Mutating a minibinder against a MazG-like NTP pyrophosphohydrolase domain

The binder covers a mostly helical surface on an NTP pyrophosphohydrolase MazG-like domain-containing protein, where charged side chains surround exposed hydrophobic ones. All structures and outcomes here come from computation, and none has been measured experimentally.

The target sequence is: MTIISNKKVDMVNEPPHYQFGKFSARMIIELVGKTYKSASVFYHVGNALKYLMRAPRKNGLEDLKKAKQSVEFAIENWEAKSMNNTLDQLVEQVQQWSIDKDLHNGNSDRQALKFYEEAGEVASALSRGKMDALKDGIGDTVVTLIILAQQHDMTLQECLQYAYDEIKGRKGRTINGTFIKESDLNG

The starting binder is: MSDEEMSPEERRMLLRLIRIAAEYARTGDRRIKRRLRRLRRRYYEEFFLPRGLEEEYERTFGW

Modelled complex:
Amino acid sequence: MTIISNKKVDMVNEPPHYQFGKFSARMIIELVGKTYKSASVFYHVGNALKYLMRAPRKNGLEDLKKAKQSVEFAIENWEAKSMNNTLDQLVEQVQQWSIDKDLHNGNSDRQALKFYEEAGEVASALSRGKMDALKDGIGDTVVTLIILAQQHDMTLQECLQYAYDEIKGRKGRTINGTFIKESDLNG
Amino acid sequence: MSDEEMSPEERRMLLRLIRIAAEYARTGDRRIKRRLRRLRRRYYEEFFLPRGLEEEYERTFGW
């Protein structure tokens, strides 16, 4: 059959506009997909790849336009995923991660050790001018405080609210460029 | 809660670790970090490993 057969072009499994030597568009898309964690993002990335790979052999400019639209959808989904992590959502996620790891039941003196260590990383990053390390250190320090609060039946939010209520009500005036709180004035 | 009766020996070493970590927090000095790391390894070897608490140590300190 292979010599005279019309089967040399398999329009279902190996359509010619999806073949690139020994590689198929499906194989290429599947390999790329292994690097993506979001199904909704990769759905649109996969469509974009499909349109880009077939454009010269099928619909030309129209397929390039479809690829562009698919990339725009992928960007929207990527940005929506990033924007879903408000501070409240991140704090909740860290609290749940702590619960899943049983950290919320841990010894708070051990957690205090971890807090001082992360604060040391912040100080080290500042002294070395390492901004990526500073970002990591600030984040890790906050994580230690979330866990420590949980160990004492508090939330990060209530601790921040408590502190801010005191700060926002602090009275005073600026004298010679220095803020002097009311308790330090003749009050 | 993990107020599981920490031994006086463990508490003493943990307080020593906290004091060294607080100095690291004050200074960012990497020599203090190295000393802290060495003492924390001893803390693991003396109070976690013999009790089979490797996973608890890793959960607490390995992130």

The binder has 63 residues, so every higher residue number below belongs to the target. Its first helix lies along the target from Asp109 to Ser124, crossing Leu113 and Tyr116. The second faces Glu117 and Glu121, the third reaches Arg110 and Lys101, and the terminal Trp63 sits beside the target's Trp97. Each variant is made from the best design so far, the reference, and compared with it.

I18L+Y24K+L36W is predicted to bind far worse, and the starting design remains the reference. In it, the binder's Ile18 rests on Leu113 and Tyr116, Tyr24 covers Gly120 and hydrogen-bonds to Glu121, and Leu36 touches Glu117. The variant cannot be placed reliably on the target. Losing the flat tyrosine ring or fitting in a tryptophan could be costly, but the three mutations cannot be separated.

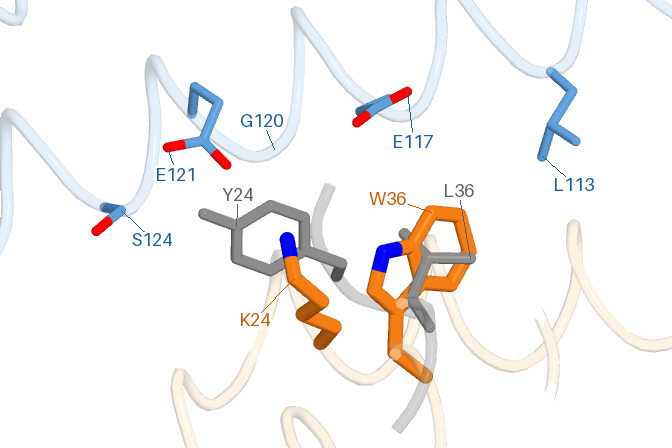
Y24K and L36W with the target's Leu113, Glu117, Gly120, Glu121 and Ser124, the old side chains in gray, the new in orange and target residues in blue. Each close-up shows one of several predicted models, with close polar atoms joined by dashes; some don't hold up in repeat predictions, and the text doesn't count them.

With M6E+G28Y, the modelled interface deteriorates sharply and no trustworthy arrangement emerges. Both original residues sit in binder loops and only graze the target, Met6 near Arg110 and Gly28 near Ala123 and Ser124. A tyrosine might crowd that spot or strain a turn that relies on glycine, though this is conjecture.

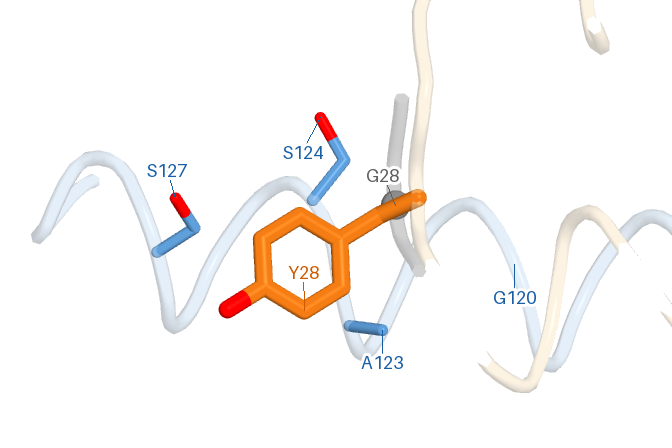
G28Y with the target's Gly120, Ala123, Ser124 and Ser127.

E4P+L15Y+R30G is predicted to boost binding and becomes the reference. Position 4 has no lasting contact before or after. In the first helix, Tyr15 leans against the target's Asp109 and hydrogen-bonds to it, where leucine made no steady contact. In the second, Gly30 removes an arginine that sat against the target's Arg128. An added hydrogen bond and relief of charge repulsion are both plausible contributors.

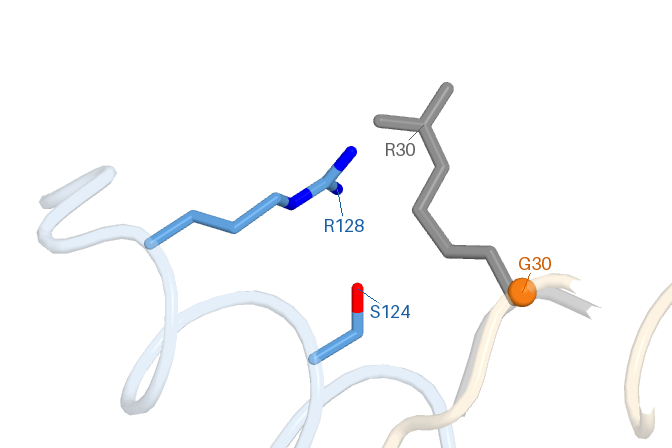
R30G with the target's Ser124 and Arg128.

M6S+A25Q is a much poorer predicted binder. Met6, which lies against Arg110 in this reference, becomes a serine that hardly reaches it. Gln25 keeps the alanine's contact with Ala119 and extends to Tyr116, while the binder's Arg59 loses its hydrogen bond to the Lys101 backbone. Glutamine may be too large where the helices approach closely, but the serine could also be responsible.

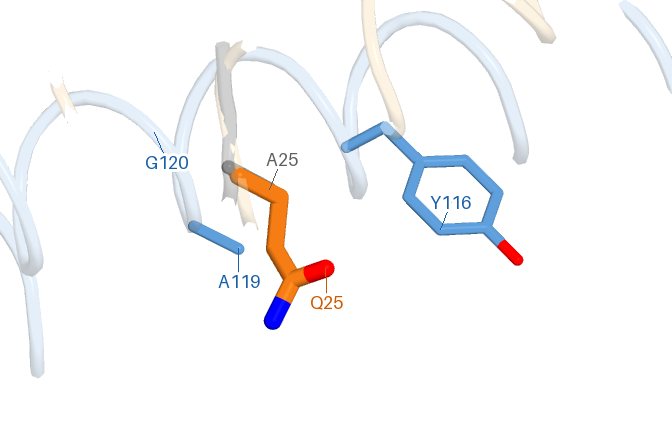
A25Q with the target's Tyr116, Ala119 and Gly120.

T60I leaves predicted binding essentially unchanged, so Thr60 stays. Either side chain rests against Arg110 from the third helix. Elsewhere, Arg59 gains a hydrogen bond to the Asp102 backbone, while Arg40 eases away from Glu117 and Trp63 from Asp140. The extra hydrophobicity appears to bring no net benefit.

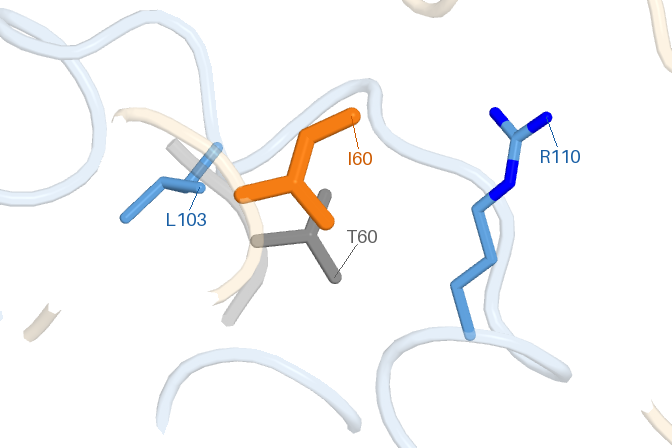
T60I with the target's Leu103 and Arg110.

For M6F+E10R+E56D, the predicted effect is strongly negative. All three original residues touch the target's Arg110. The shorter Asp56 preserves its salt bridge, but Phe6 and Arg10 make no steady contact, and hydrogen bonds from Tyr43 to Arg110 and from Arg59 to Lys101 disappear. Replacing Glu10's salt bridge with a like charge is the obvious suspect, although it is not tested alone.

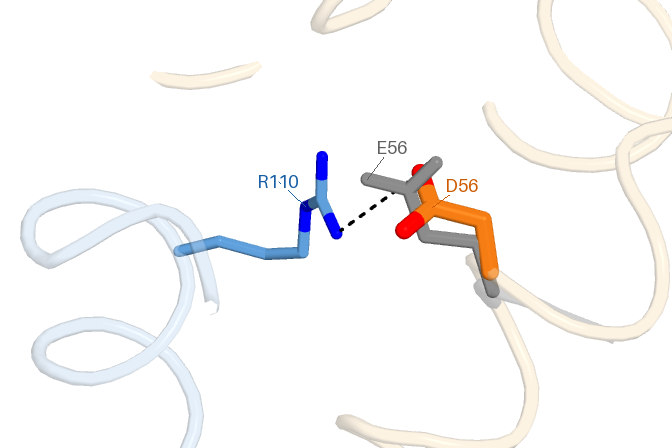
E56D with the target's Arg110.

A21Y+K33H is predicted to diminish binding greatly. Ala21 fits against Tyr116 in the middle of the first helix, and its replacement spreads over Leu113 and Glu117 too. However, His33 loses the lysine's salt bridge to Glu121, Tyr24 also lets go of Glu121, and Leu36 leaves Glu117. The larger ring may push its neighbours off these glutamates just as their positive partner is removed.

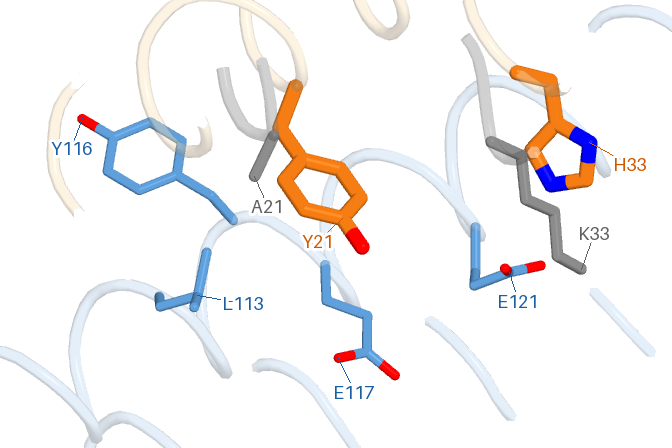
A21Y and K33H with the target's Leu113, Tyr116, Glu117 and Glu121.

W63F is predicted to bind worse. Phenylalanine still occupies the largely hydrophobic site formed by the target's Trp97, Lys114, Val143, Thr144 and Ile147. It misses Asp140 and loses the backbone hydrogen bond to Lys114, while Arg40 sits less closely against Glu117. This single mutation suggests that the larger indole fills the site better and holds the chain end in position.

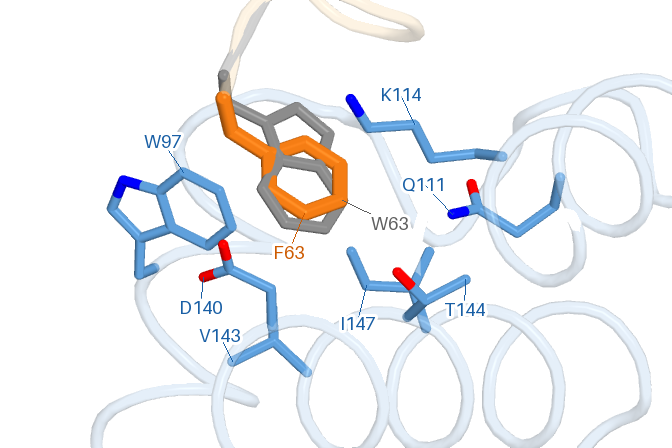
W63F with the target's Trp97, Lys114, Asp140, Val143, Thr144 and Ile147.

The modelled interface deteriorates badly with L14G+T60Y+W63V. Gly14 gives up the leucine's contacts with Asp109, Arg110 and Leu113, and glycine also tends to destabilize helices. Val63 no longer engages the tryptophan's site. Tyr60 reaches Leu103 and hydrogen-bonds to the Asn107 backbone, but the binder's Arg11, Tyr43 and Phe61 lose polar links. Stripping away two hydrophobic anchors probably outweighs anything the tyrosine adds.

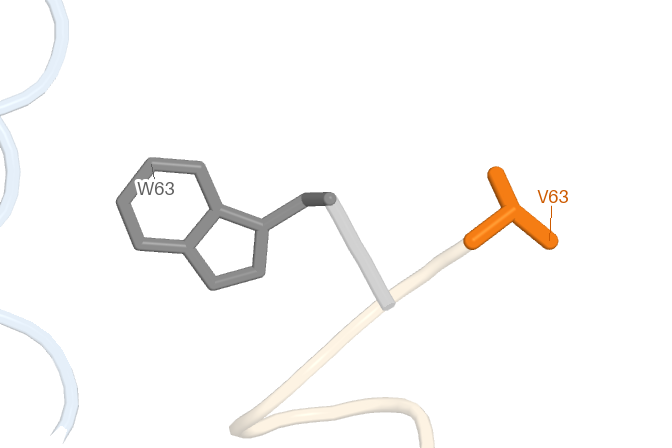
W63V, with the old binder laid onto the new pose.

E10F+L17W+T27N is also predicted to bind far worse, and its position on the target is uncertain. The mutations remove Glu10's salt bridge to Arg110, enlarge Leu17 where it meets Leu113, and alter Thr27, which only brushes Ala123. Lost charge pairing and crowding in the first helix are both reasonable explanations.

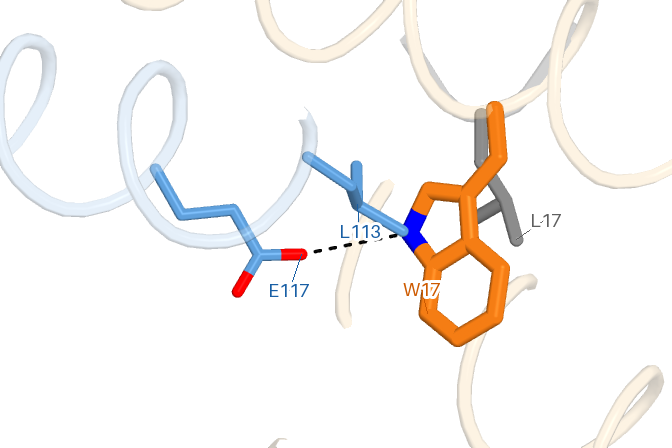
L17W with the target's Leu113 and Glu117.

R59N makes a better predicted binder and is carried forward. In the third helix, arginine hydrogen-bonded to the backbone of the target's Lys101, whereas asparagine simply rests against that residue. Ile18 also gains contact with Asp109. Removing a positive charge beside a lysine may be worth more than the hydrogen bond, though the contacts alone do not settle this.

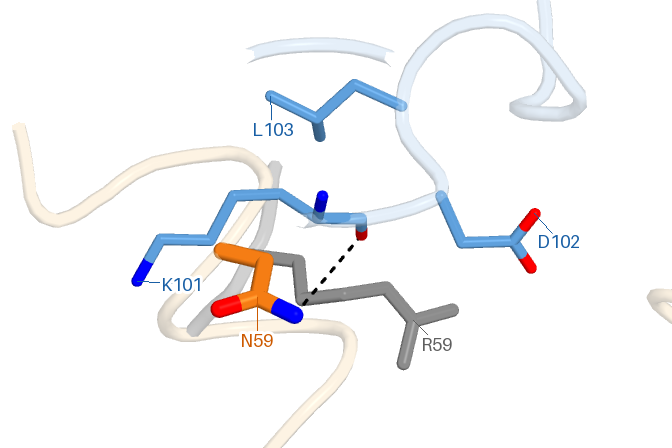
R59N with the target's Lys101, Asp102 and Leu103.

The modelled interface improves with R11Q+A22Q, and both mutations join the reference. Gln11 gives up the arginine's salt bridge to Asp109 and finds no stable replacement. Further along the first helix, Gln22 retains the alanine's contact with Tyr116 and adds a hydrogen bond to it. That bond is the likelier source of the gain, and the salt bridge seems dispensable in this combination.

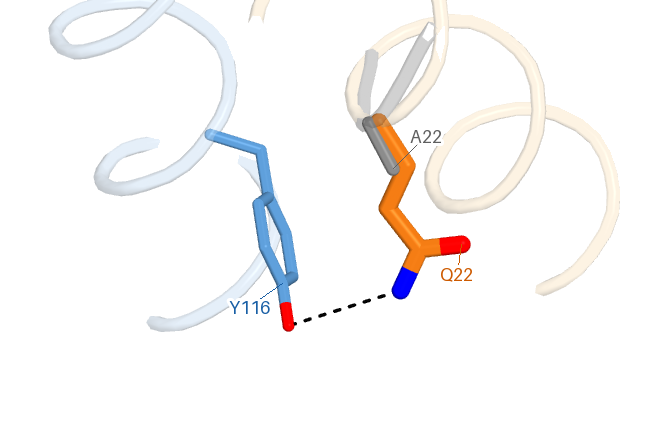
A22Q with the target's Tyr116.

Y24H has a large negative predicted effect. The binder's tyrosine lies over Gly120 and Glu121 and hydrogen-bonds to the glutamate. Histidine stays over Gly120 but bonds to Ser124 instead, leaving Glu121, and Ile18 loses contact with Asp109. A target glycine leaves room for a flat ring, but the reach of the tyrosine hydroxyl appears to matter too. The earlier lysine at this position also lacked both ring and hydroxyl.

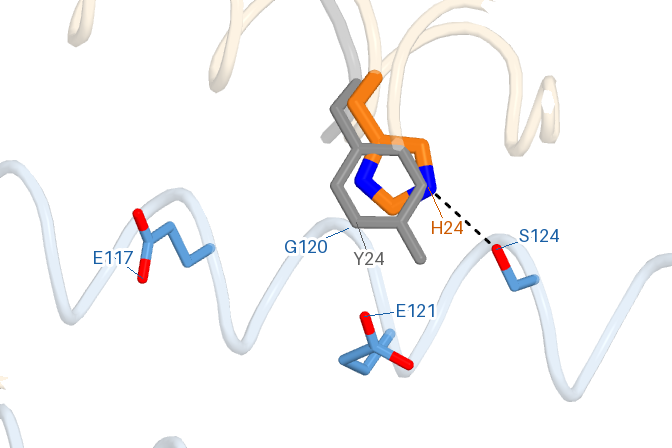
Y24H with the target's Glu117, Gly120, Glu121 and Ser124.

L17I+F61E is predicted to bind much worse. Ile17 still touches Leu113, but Glu61 abandons the phenylalanine's seat on Arg110 and Leu113, along with its backbone hydrogen bond to Lys114. Leu14 parts from Leu113, Ala21 from Tyr116, and Glu56 from Arg110. Despite the positive residues nearby, this spot seems to need a nonpolar ring more than a negative charge.

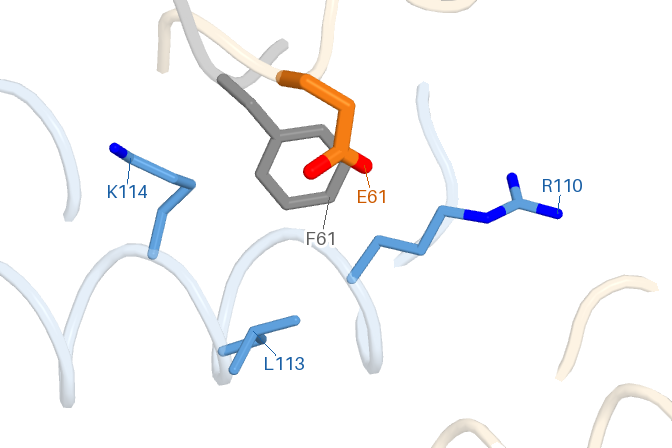
F61E with the target's Arg110, Leu113 and Lys114.

G28T+F61Y is predicted to diminish binding severely, leaving no dependable model of the complex. Tyrosine adds only a hydroxyl to Phe61, but that group may be hard to accommodate against Arg110 and Leu113. Threonine puts a branched side chain in the binder loop near Ala123 and Ser124. Both variants that replace Gly28 fare badly, though each carries another mutation.

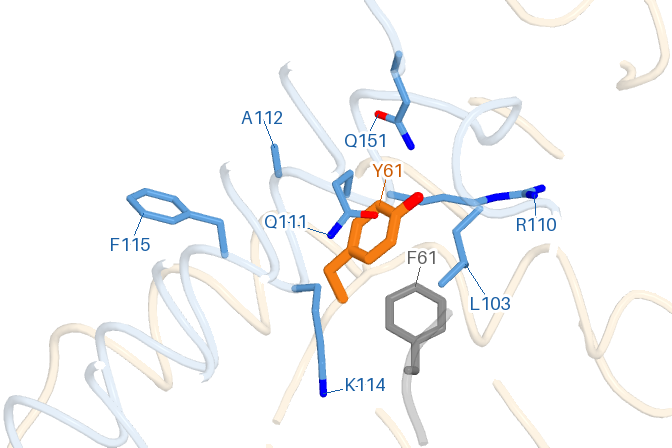
F61Y with the target's Leu103, Arg110, Gln111 and Lys114, the variant laid onto the earlier design's pose.

With I18H, predicted binding is about the same, and the reference keeps Ile18. Histidine maintains the contacts with Asp109, Leu113 and Tyr116 and adds a hydrogen bond to the Asp109 backbone. The binder's Asp3 also bonds to Asn107, and Met6 meets Arg110. These gains may merely offset the cost of placing a polar ring on a partly hydrophobic patch.

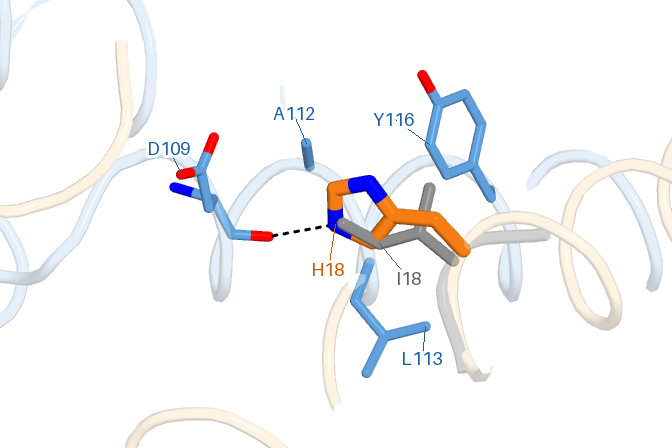
I18H with the target's Asp109, Ala112, Leu113 and Tyr116.

The best design overall carries E4P+R11Q+L15Y+A22Q+R30G+R59N. It is predicted to bind far better than the starting design, and its interface is modelled with confidence.

Its sequence is: MSDPEMSPEEQRMLYRLIRIAQEYARTGDGRIKRRLRRLRRRYYEEFFLPRGLEEEYENTFGW

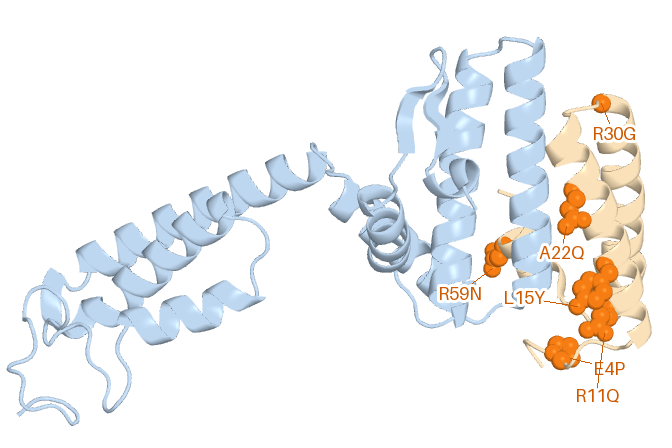
The whole final complex, with the target in pale blue, the binder in pale orange and side chains that differ from the start as orange spheres.

The predictions favor a binder that covers the target's Leu113 with nonpolar side chains, here Leu14, Leu17, Ile18 and Phe61, although position 18 tolerates histidine. The clearest individual preferences are for tyrosine over histidine at position 24, spanning Gly120 and Glu121, and tryptophan over phenylalanine at position 63, beside Trp97 and Val143. Around this core, the favored design offers acidic Glu10 and Glu56 to Arg110, and basic Arg40 and Lys33 to Glu117 and Glu121. Neutral hydrogen-bonding residues appear to suit the edges, with Tyr15 at Asp109 and Gln22 at Tyr116.

The predictions argue against arginine at position 59 near Lys101, and probably at position 30 near Arg128. On the weaker evidence of combined mutations, they also discourage bulk at binder positions 21, 25 and 28, polar replacements for Phe61, and loss of the acid at position 10.